Q: What is the target, and where does the binder sit on it?

A: It is a pentapeptide repeat-containing protein from Mesorhizobium, or possibly one domain of it. The site is its C-terminal stretch, modelled as loops and rich in leucine. All structures and binding outcomes here are computational predictions, and none comes from an assay.

Q: Here is the target sequence: MLGGRIKQRIVSTVLAVGLGTSYSTAFDLDAVERLRSKAICADCDLSGASMTGSYLPGAILTNANLTGVDLKESNMNGADLSRANFSGAELSGASLNYANLSGANLSNANLSKASLSGANLSNASLSGAVLTGASLRGARLAQVQLSGANLEGANLHLVLT

And here is the starting minibinder: MEKIRIVKGKLTDEELAKYEFVNSDDDGITFYKRKDGNTVSYLSKDDETGETTIIYIENDEEN

This is the structural model for those sequences.
Amino acid sequence: MLGGRIKQRIVSTVLAVGLGTSYSTAFDLDAVERLRSKAICADCDLSGASMTGSYLPGAILTNANLTGVDLKESNMNGADLSRANFSGAELSGASLNYANLSGANLSNANLSKASLSGANLSNASLSGAVLTGASLRGARLAQVQLSGANLEGANLHLVLT
Amino acid sequence: MEKIRIVKGKLTDEELAKYEFVNSDDDGITFYKRKDGNTVSYLSKDDETGETTIIYIENDEEN
Repeated sequence: MLGGRIKQRIVSTVLAVGLGTSYSTAFDLDAVERLRSKAICADCDLSGASMTGSYLPGAILTNANLTGVDLKESNMNGADLSRANFSGAELSGASLNYANLSGANLSNANLSKASLSGANLSNASLSGAVLTGASLRGARLAQVQLSGANLEGANLHLVLT
Repeated sequence: MEKIRIVKGKLTDEELAKYEFVNSDDDGITFYKRKDGNTVSYLSKDDETGETTIIYIENDEEN
């Protein structure tokens, strides 16, 4: 394991698998390792984790705490993220095609240029989220909250309600 | 429950002229926006078919 060493205060080295590690002090390190090894981390606390570029298709993260997480340019296509909390998350450039985000909290998340094609966002909150240039093609938006969201340049073709 | 208004259809040139052009993507979709009072609307237009999708966002309690 490892990395323990490290983490310490300044530079916490996560020596798990090479998923573009970074340093963070706000998350459960065991949860990151479970996610990377099993792609299943329901109810986990991953808040503040730096997981830029992670490859997590089909991951099960239902109800996970992902507040403030860095998942820029990650692949979470087909993931089950229902009721996950992404408040304030950095998700720019992430791929979330066909992900289940029903009931998720994406308030104030940065989803600029993210791909959400075919994603289920029913009952999700995107209040204040930045979706500039994102693709929502074919996404399900039933009862989604969008107050204050920025959808400039977002692809809204074929969205469902 | 009715917080989001999404309208699909085709706009006449006159109706589209009320929107501000934003940009286009490489997949043939052109994007527009409009602010009308407390409502901001975002429009995607398929350049080949002319079909549009508009999302209206009400920003309640703003002046």

How do the two meet?

A: The binder has 63 residues, so any residue numbered higher belongs to the target. On binder strand 1, I4, I6 and K8 meet target residues including L146, L141 and V159. Strands 2 and 3 place V22, I29, F31 and K33 along E152 to N155. Strand 4 sets Y42, S44 and D46 along N150 to H157, and on strand 5, T53, I55 and I57 face L156, L151 and L146. Each trial alters the best design so far, called the parent sequence.

Q: In the first trial, is binding preserved, improved, or reduced following T53K?

A: Greatly reduced, the prediction says. T53 rests against the target's L156, and with lysine there the binder cannot be placed reliably. A long, charged side chain probably suits this leucine's surroundings poorly. The starting design remains the parent sequence.

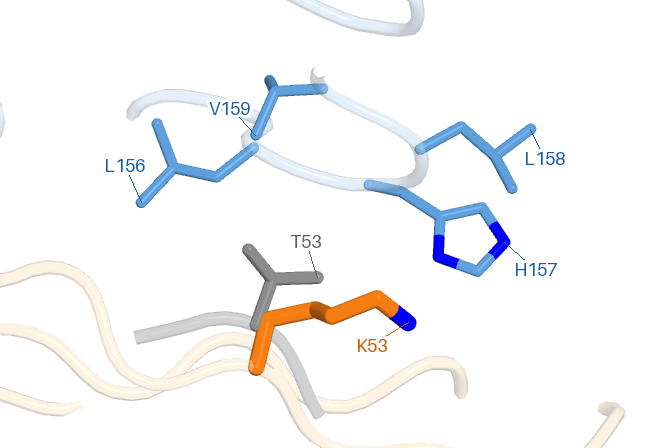
T53K overlaid on the earlier design's pose near target L156 to V159, with the old side chain gray, the new one orange and target residues blue. In every panel, a dashed line is a polar contact in that particular model; the discussion ignores those that don't recur across predictions.

Q: Could E58R weaken the interaction with the target?

A: Unlikely; it is predicted to strengthen it. E58, on strand 5, has no lasting target contact, and arginine only grazes S147, while the binder's I55 gains contact with L146. The benefit may come from the changed charge or a subtle settling of the strand. E58R enters the parent sequence.

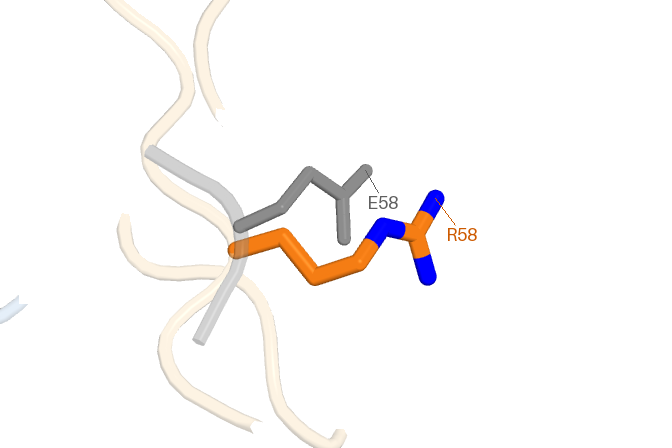
E58R, with no target residue near enough to be drawn.

Q: Is the variant with F31S and S44H worse at binding than the parent sequence?

A: Yes, it is predicted to be far worse. F31 covers the target's G153 to N155, and S44 hydrogen-bonds to the backbone of A154 and L156. The variant has no dependable bound arrangement. Losing the ring's surface or crowding the backbone with histidine could each be responsible.

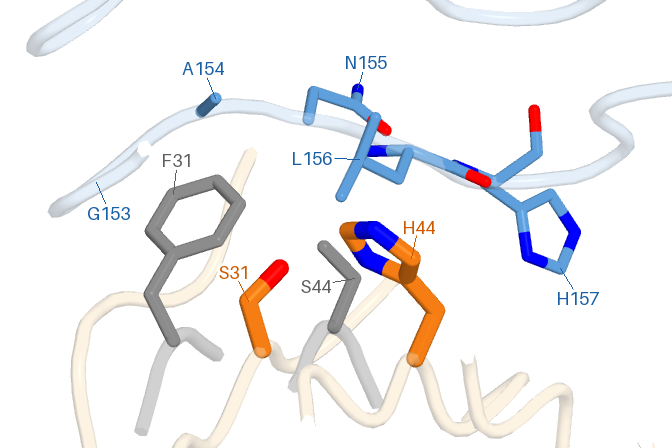
F31S and S44H beside target G153 to H157.

Q: How does I57V look for binding?

A: Unremarkable, with predicted binding about unchanged. Valine keeps isoleucine's contact with the target's L146 and adds S147 to A149. Elsewhere, I6 reaches V159 and R58 forms a backbone hydrogen bond with G148, but I55 loses L146. These shifts may offset one another, and the parent sequence keeps I57.

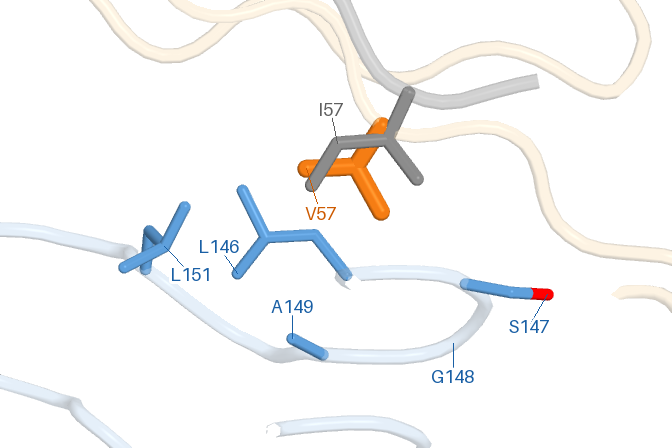
I57V beside target L146 to A149 and L151.

Q: Does K33Y preserve, improve, or reduce binding?

A: It sharply reduces predicted binding. K33, on strand 3, lies against the target's E152 and forms a salt bridge with it, whereas tyrosine finds no steady partner. Since this substitution comes alone, it suggests that the charge pair matters.

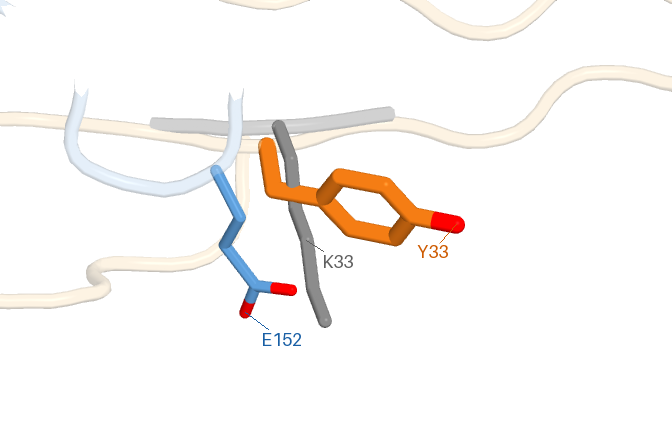
K33Y beside target E152.

Q: Could S44Q with D46H weaken the interaction?

A: Yes, it is expected to weaken it greatly. On strand 4 of the parent sequence, S44 bonds to the target backbone and D46 hydrogen-bonds to H157. No convincing complex emerges with both replaced. Glutamine may be too long for serine's place, though its effect cannot be separated from histidine's.

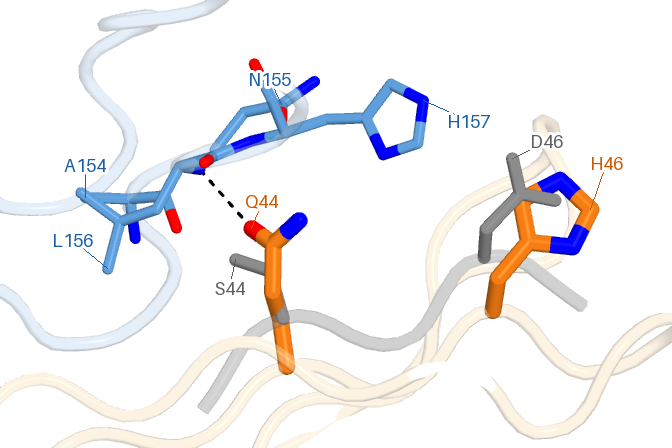
S44Q and D46H beside target A154 to H157.

Q: Does the variant with K33L and I55Y bind less well than the parent sequence?

A: Yes, far less well in the prediction, which leaves its placement uncertain. Leucine cannot make K33's salt bridge to E152. I55 nestles among the target's L146, L151 and L156, where a larger ring with a polar hydroxyl may not fit. Either change could do the damage.

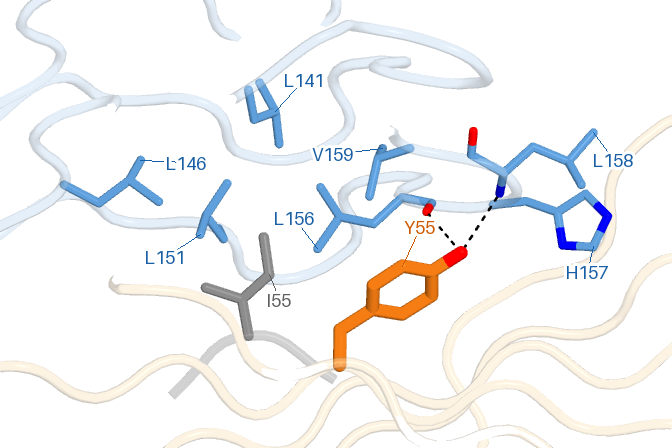
I55Y among target residues including L146, L151 and L156.

Q: How do K8R and I57Y look together?

A: Poor; computed binding deteriorates badly. Arginine keeps K8's hydrogen bond to the V159 backbone but leans on L158 instead of V159. Tyrosine retains L146, adds S147 and L151, and bonds to the A149 backbone. The binder's E2 also engages Q145 and L146. These contacts do not explain the loss, a reminder that a busier interface need not be a better one.

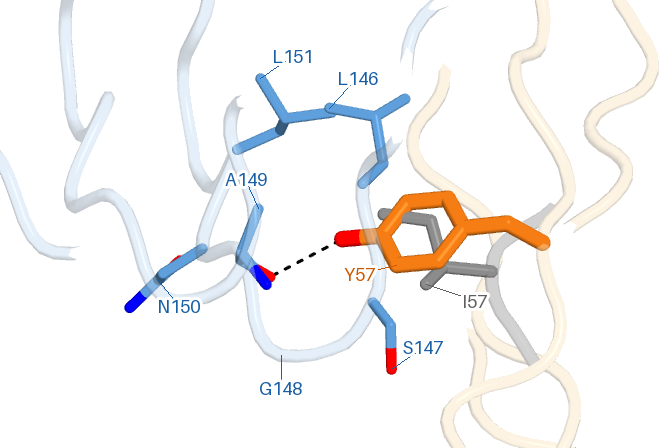
I57Y beside target L146 to L151.

Q: Is binding preserved, improved, or reduced following T53Y?

A: Reduced, according to the model. In the parent sequence, T53 touches L156 and hydrogen-bonds to its backbone. Tyrosine spreads across L156 to V159 but gives up that bond, while K8 loses its hold on V159 and S44 its bond to A154. The ring seems to gain surface at the cost of hydrogen bonds to the target backbone.

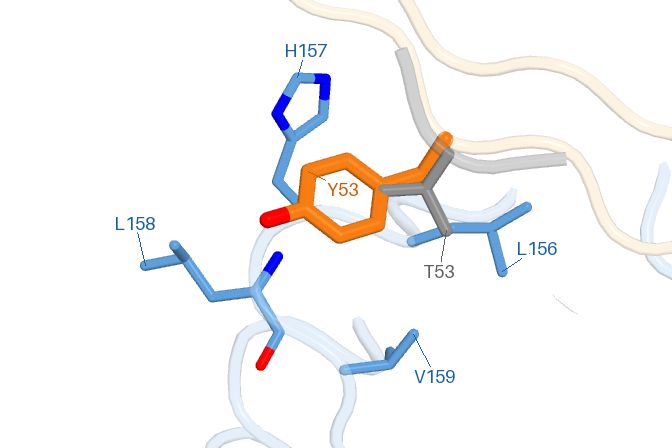
T53Y beside target L156 to V159.

Q: Could F31Y weaken the interaction?

A: Unlikely; predicted binding stays similar. Both rings lie on the target's G153, A154 and N155, so the added hydroxyl appears tolerated without offering anything. The parent sequence keeps F31.

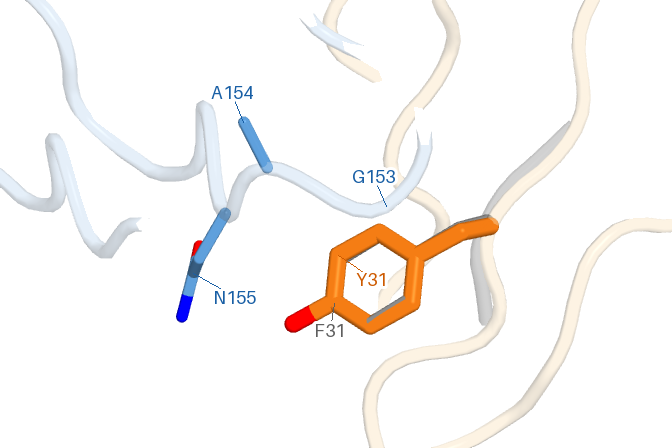
F31Y beside target G153, A154 and N155.

Q: Is the variant with S44P and I55V a worse binder than the parent sequence?

A: Yes, it is computed to be much worse, with no reliable binding geometry. Proline lacks the hydrogen-bond donors that serine can offer A154 and L156, and it tends to disrupt strands. Valine shortens the side chain that reaches L146, L151 and L156. The trial does not separate these effects.

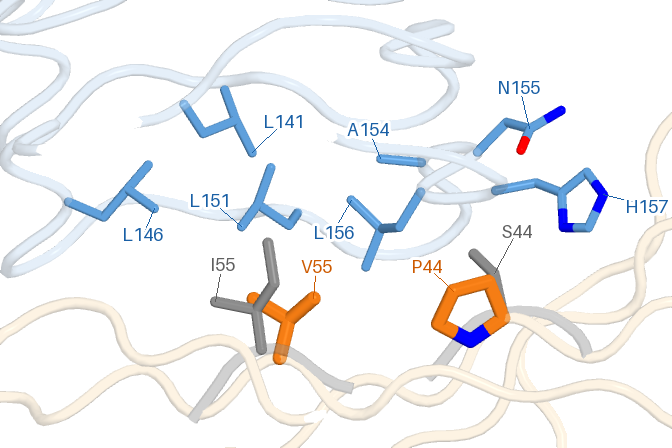
S44P and I55V overlaid on the earlier design's pose, near target residues including L146, L151, A154 and L156.

Q: How does F31H with D46S look for binding?

A: Promising: predicted binding improves. Histidine keeps a ring against G153 and N155 and adds a hydrogen bond to the A154 backbone. Serine gives up D46's bond to H157 and only brushes that residue, while I29 gains contact with N155. The new backbone bond is a plausible cause, but neither substitution is tried alone. Both join E58R in the parent sequence.

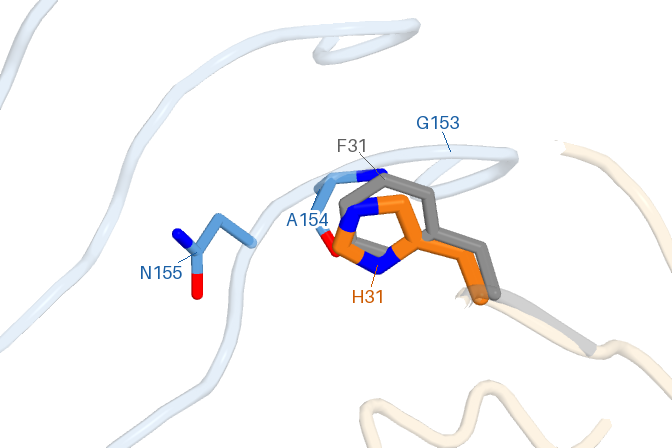
F31H beside target G153, A154 and N155.

Q: Do K8L and V22P preserve, improve, or reduce binding?

A: They reduce it severely in the prediction, and no trustworthy complex results. K8 had bonded to the backbone of V159, and V22 had rested against E152. Leucine's side chain cannot donate a hydrogen bond, and proline may distort strand 2, so both are suspects.

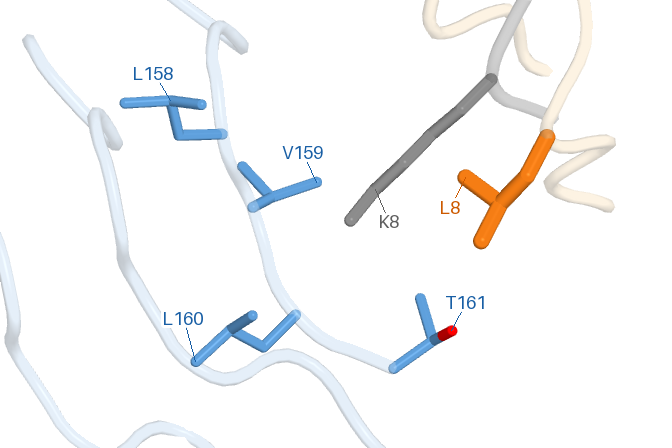
K8L overlaid on the earlier design's pose near target L158 to T161.

Q: Could N23F weaken the interaction?

A: Yes, it is predicted to weaken it. N23, on strand 2, scarcely reaches the target's G153, whereas phenylalanine settles against it. The closer contact does not account for the decline, and N23 stays.

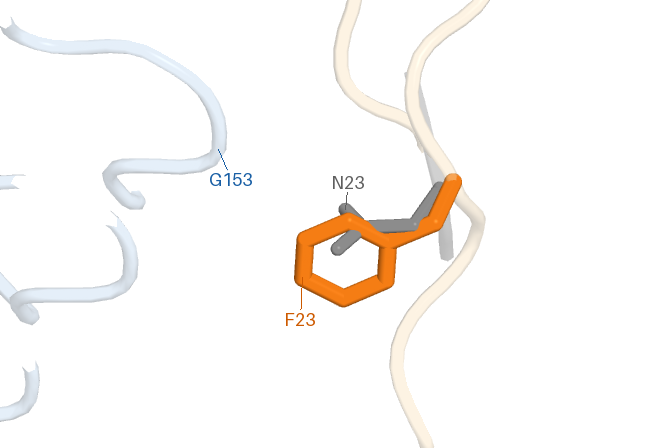
N23F beside target G153.

Q: Is the I29V variant worse at binding than the parent sequence?

A: No, it is modelled as roughly equivalent. Both side chains touch the target's N155 and H157 from strand 3, so isoleucine's extra carbon seems to add little. I29 is retained.

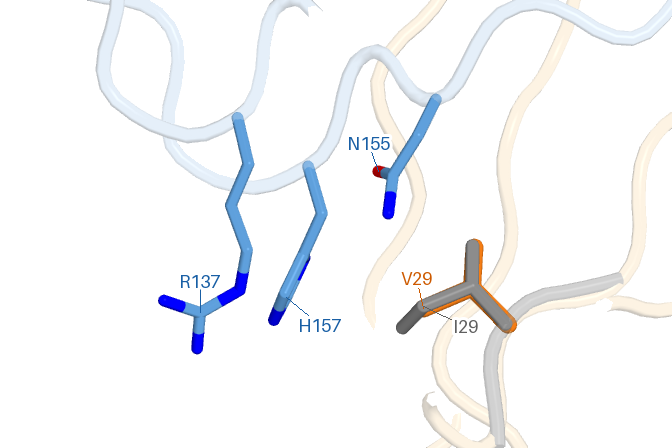
I29V beside target R137, N155 and H157.

Q: How does I29L with Y42L look?

A: Poor; expected binding falls steeply, and the binder's position becomes uncertain. Y42, on strand 4, spans the target's N150 to E152, a surface leucine may be too small to cover. Changing the branching at position 29 could also upset the fit against N155 and H157.

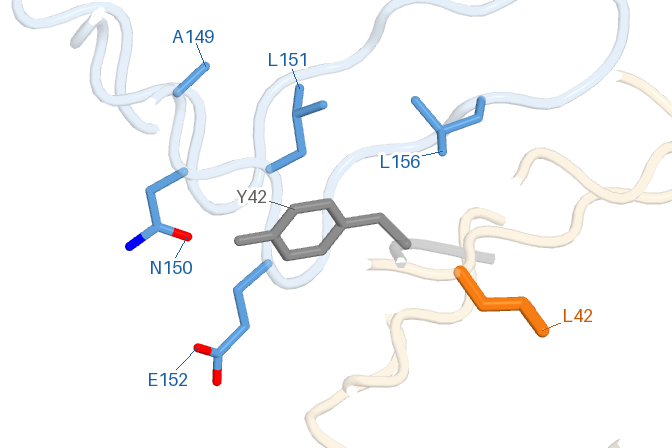
Y42L overlaid on the earlier design's pose near target A149 to E152 and L156.

Q: Is binding preserved, improved, or reduced following K8E and H31Y?

A: Predicted binding is much reduced. Glutamate loses K8's backbone bond and only skims L158 and V159. Tyrosine covers G153 to N155 without histidine's bond to A154. I29 also loses N155 and I55 loses L146, although I6 gains V159. Tyrosine was an acceptable replacement for phenylalanine earlier, which casts suspicion on K8E, but giving up histidine may cost something too.

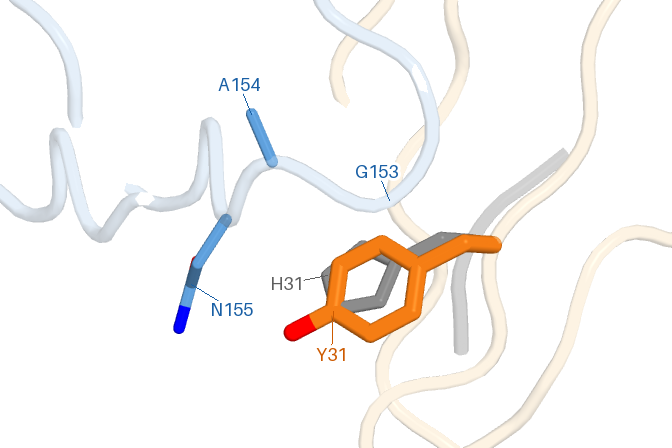
H31Y beside target G153, A154 and N155.

Q: Could D27T with S44F weaken the interaction?

A: Yes, a large loss is predicted, with no well-defined complex. D27, in a binder loop, hydrogen-bonds to the target's N155, and threonine may not reproduce that. Phenylalanine puts a bulky ring where S44 approaches the backbone of A154 and L156, which could hold the chains apart.

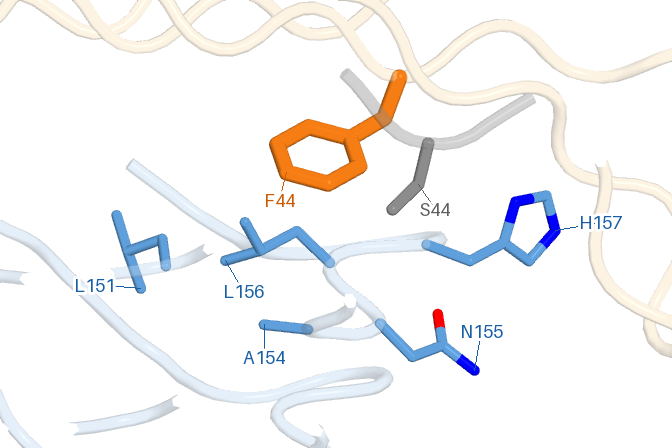
S44F beside target L151 and A154 to H157.

Q: Is the S44V variant worse at binding than the parent sequence?

A: Yes, far worse by prediction. Valine still touches L156 but loses serine's bonds to the A154 and L156 backbone. T53 also loses its bond to L156, and I29 its contact with N155. New hydrogen bonds from H31 to G153 and N59 to S147, plus contact between I4 and V144, evidently do not compensate. This lone substitution suggests that serine's small size and hydroxyl matter here.

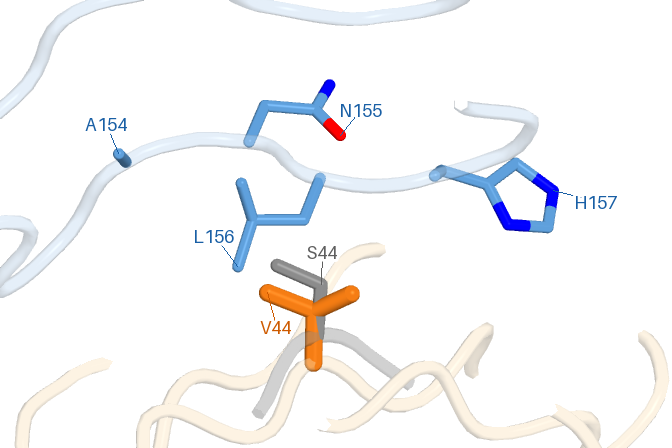
S44V beside target A154 to H157.

Q: Which design is best overall?

A: The one carrying F31H, D46S and E58R. It is predicted to bind far better than the starting design, with a confidently modelled interface.

Its sequence is: MEKIRIVKGKLTDEELAKYEFVNSDDDGITHYKRKDGNTVSYLSKSDETGETTIIYIRNDEEN

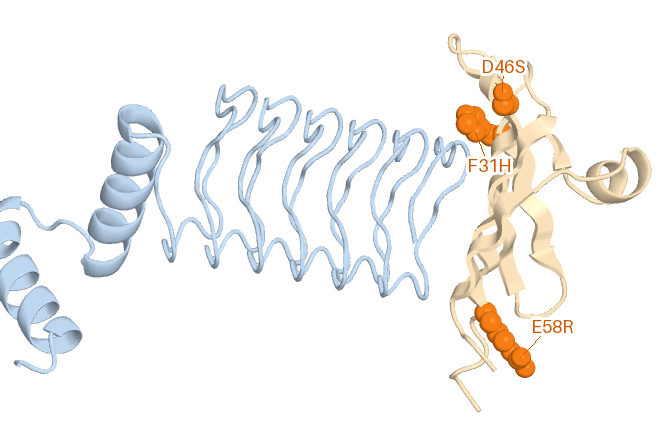
The final complex, with the target pale blue, the binder pale orange and the side chains changed by F31H, D46S and E58R as orange spheres.

Q: What does this target want from a binder?

A: The predictions favor hydrogen bonds to the target's loop backbone, from K8 to V159, H31 to A154, S44 to A154 and L156, T53 to L156, and N59 to G148. Small hydroxyl-bearing side chains suit positions 44 and 53, and lysine suits position 33, opposite E152. Position 31 accepts several rings and does best as histidine accompanied by serine at 46. Arginine is preferred to glutamate at 58.

Around these polar contacts, the favored design sets I4, I6, I55 and I57 against the target's leucines and Y42 across N150 to E152, though I4 and I6 are never varied, and Y42 and I55 change only in pairs. Valine is tolerated at 29 and 57. The predictions argue against replacing S44, enlarging T53, removing the charge at 33 or putting phenylalanine at 23. Less directly, they discourage changing K8 or placing proline in the strands. Extra contact from a bulky side chain is no substitute, in these models, for the hydrogen bonds it displaces.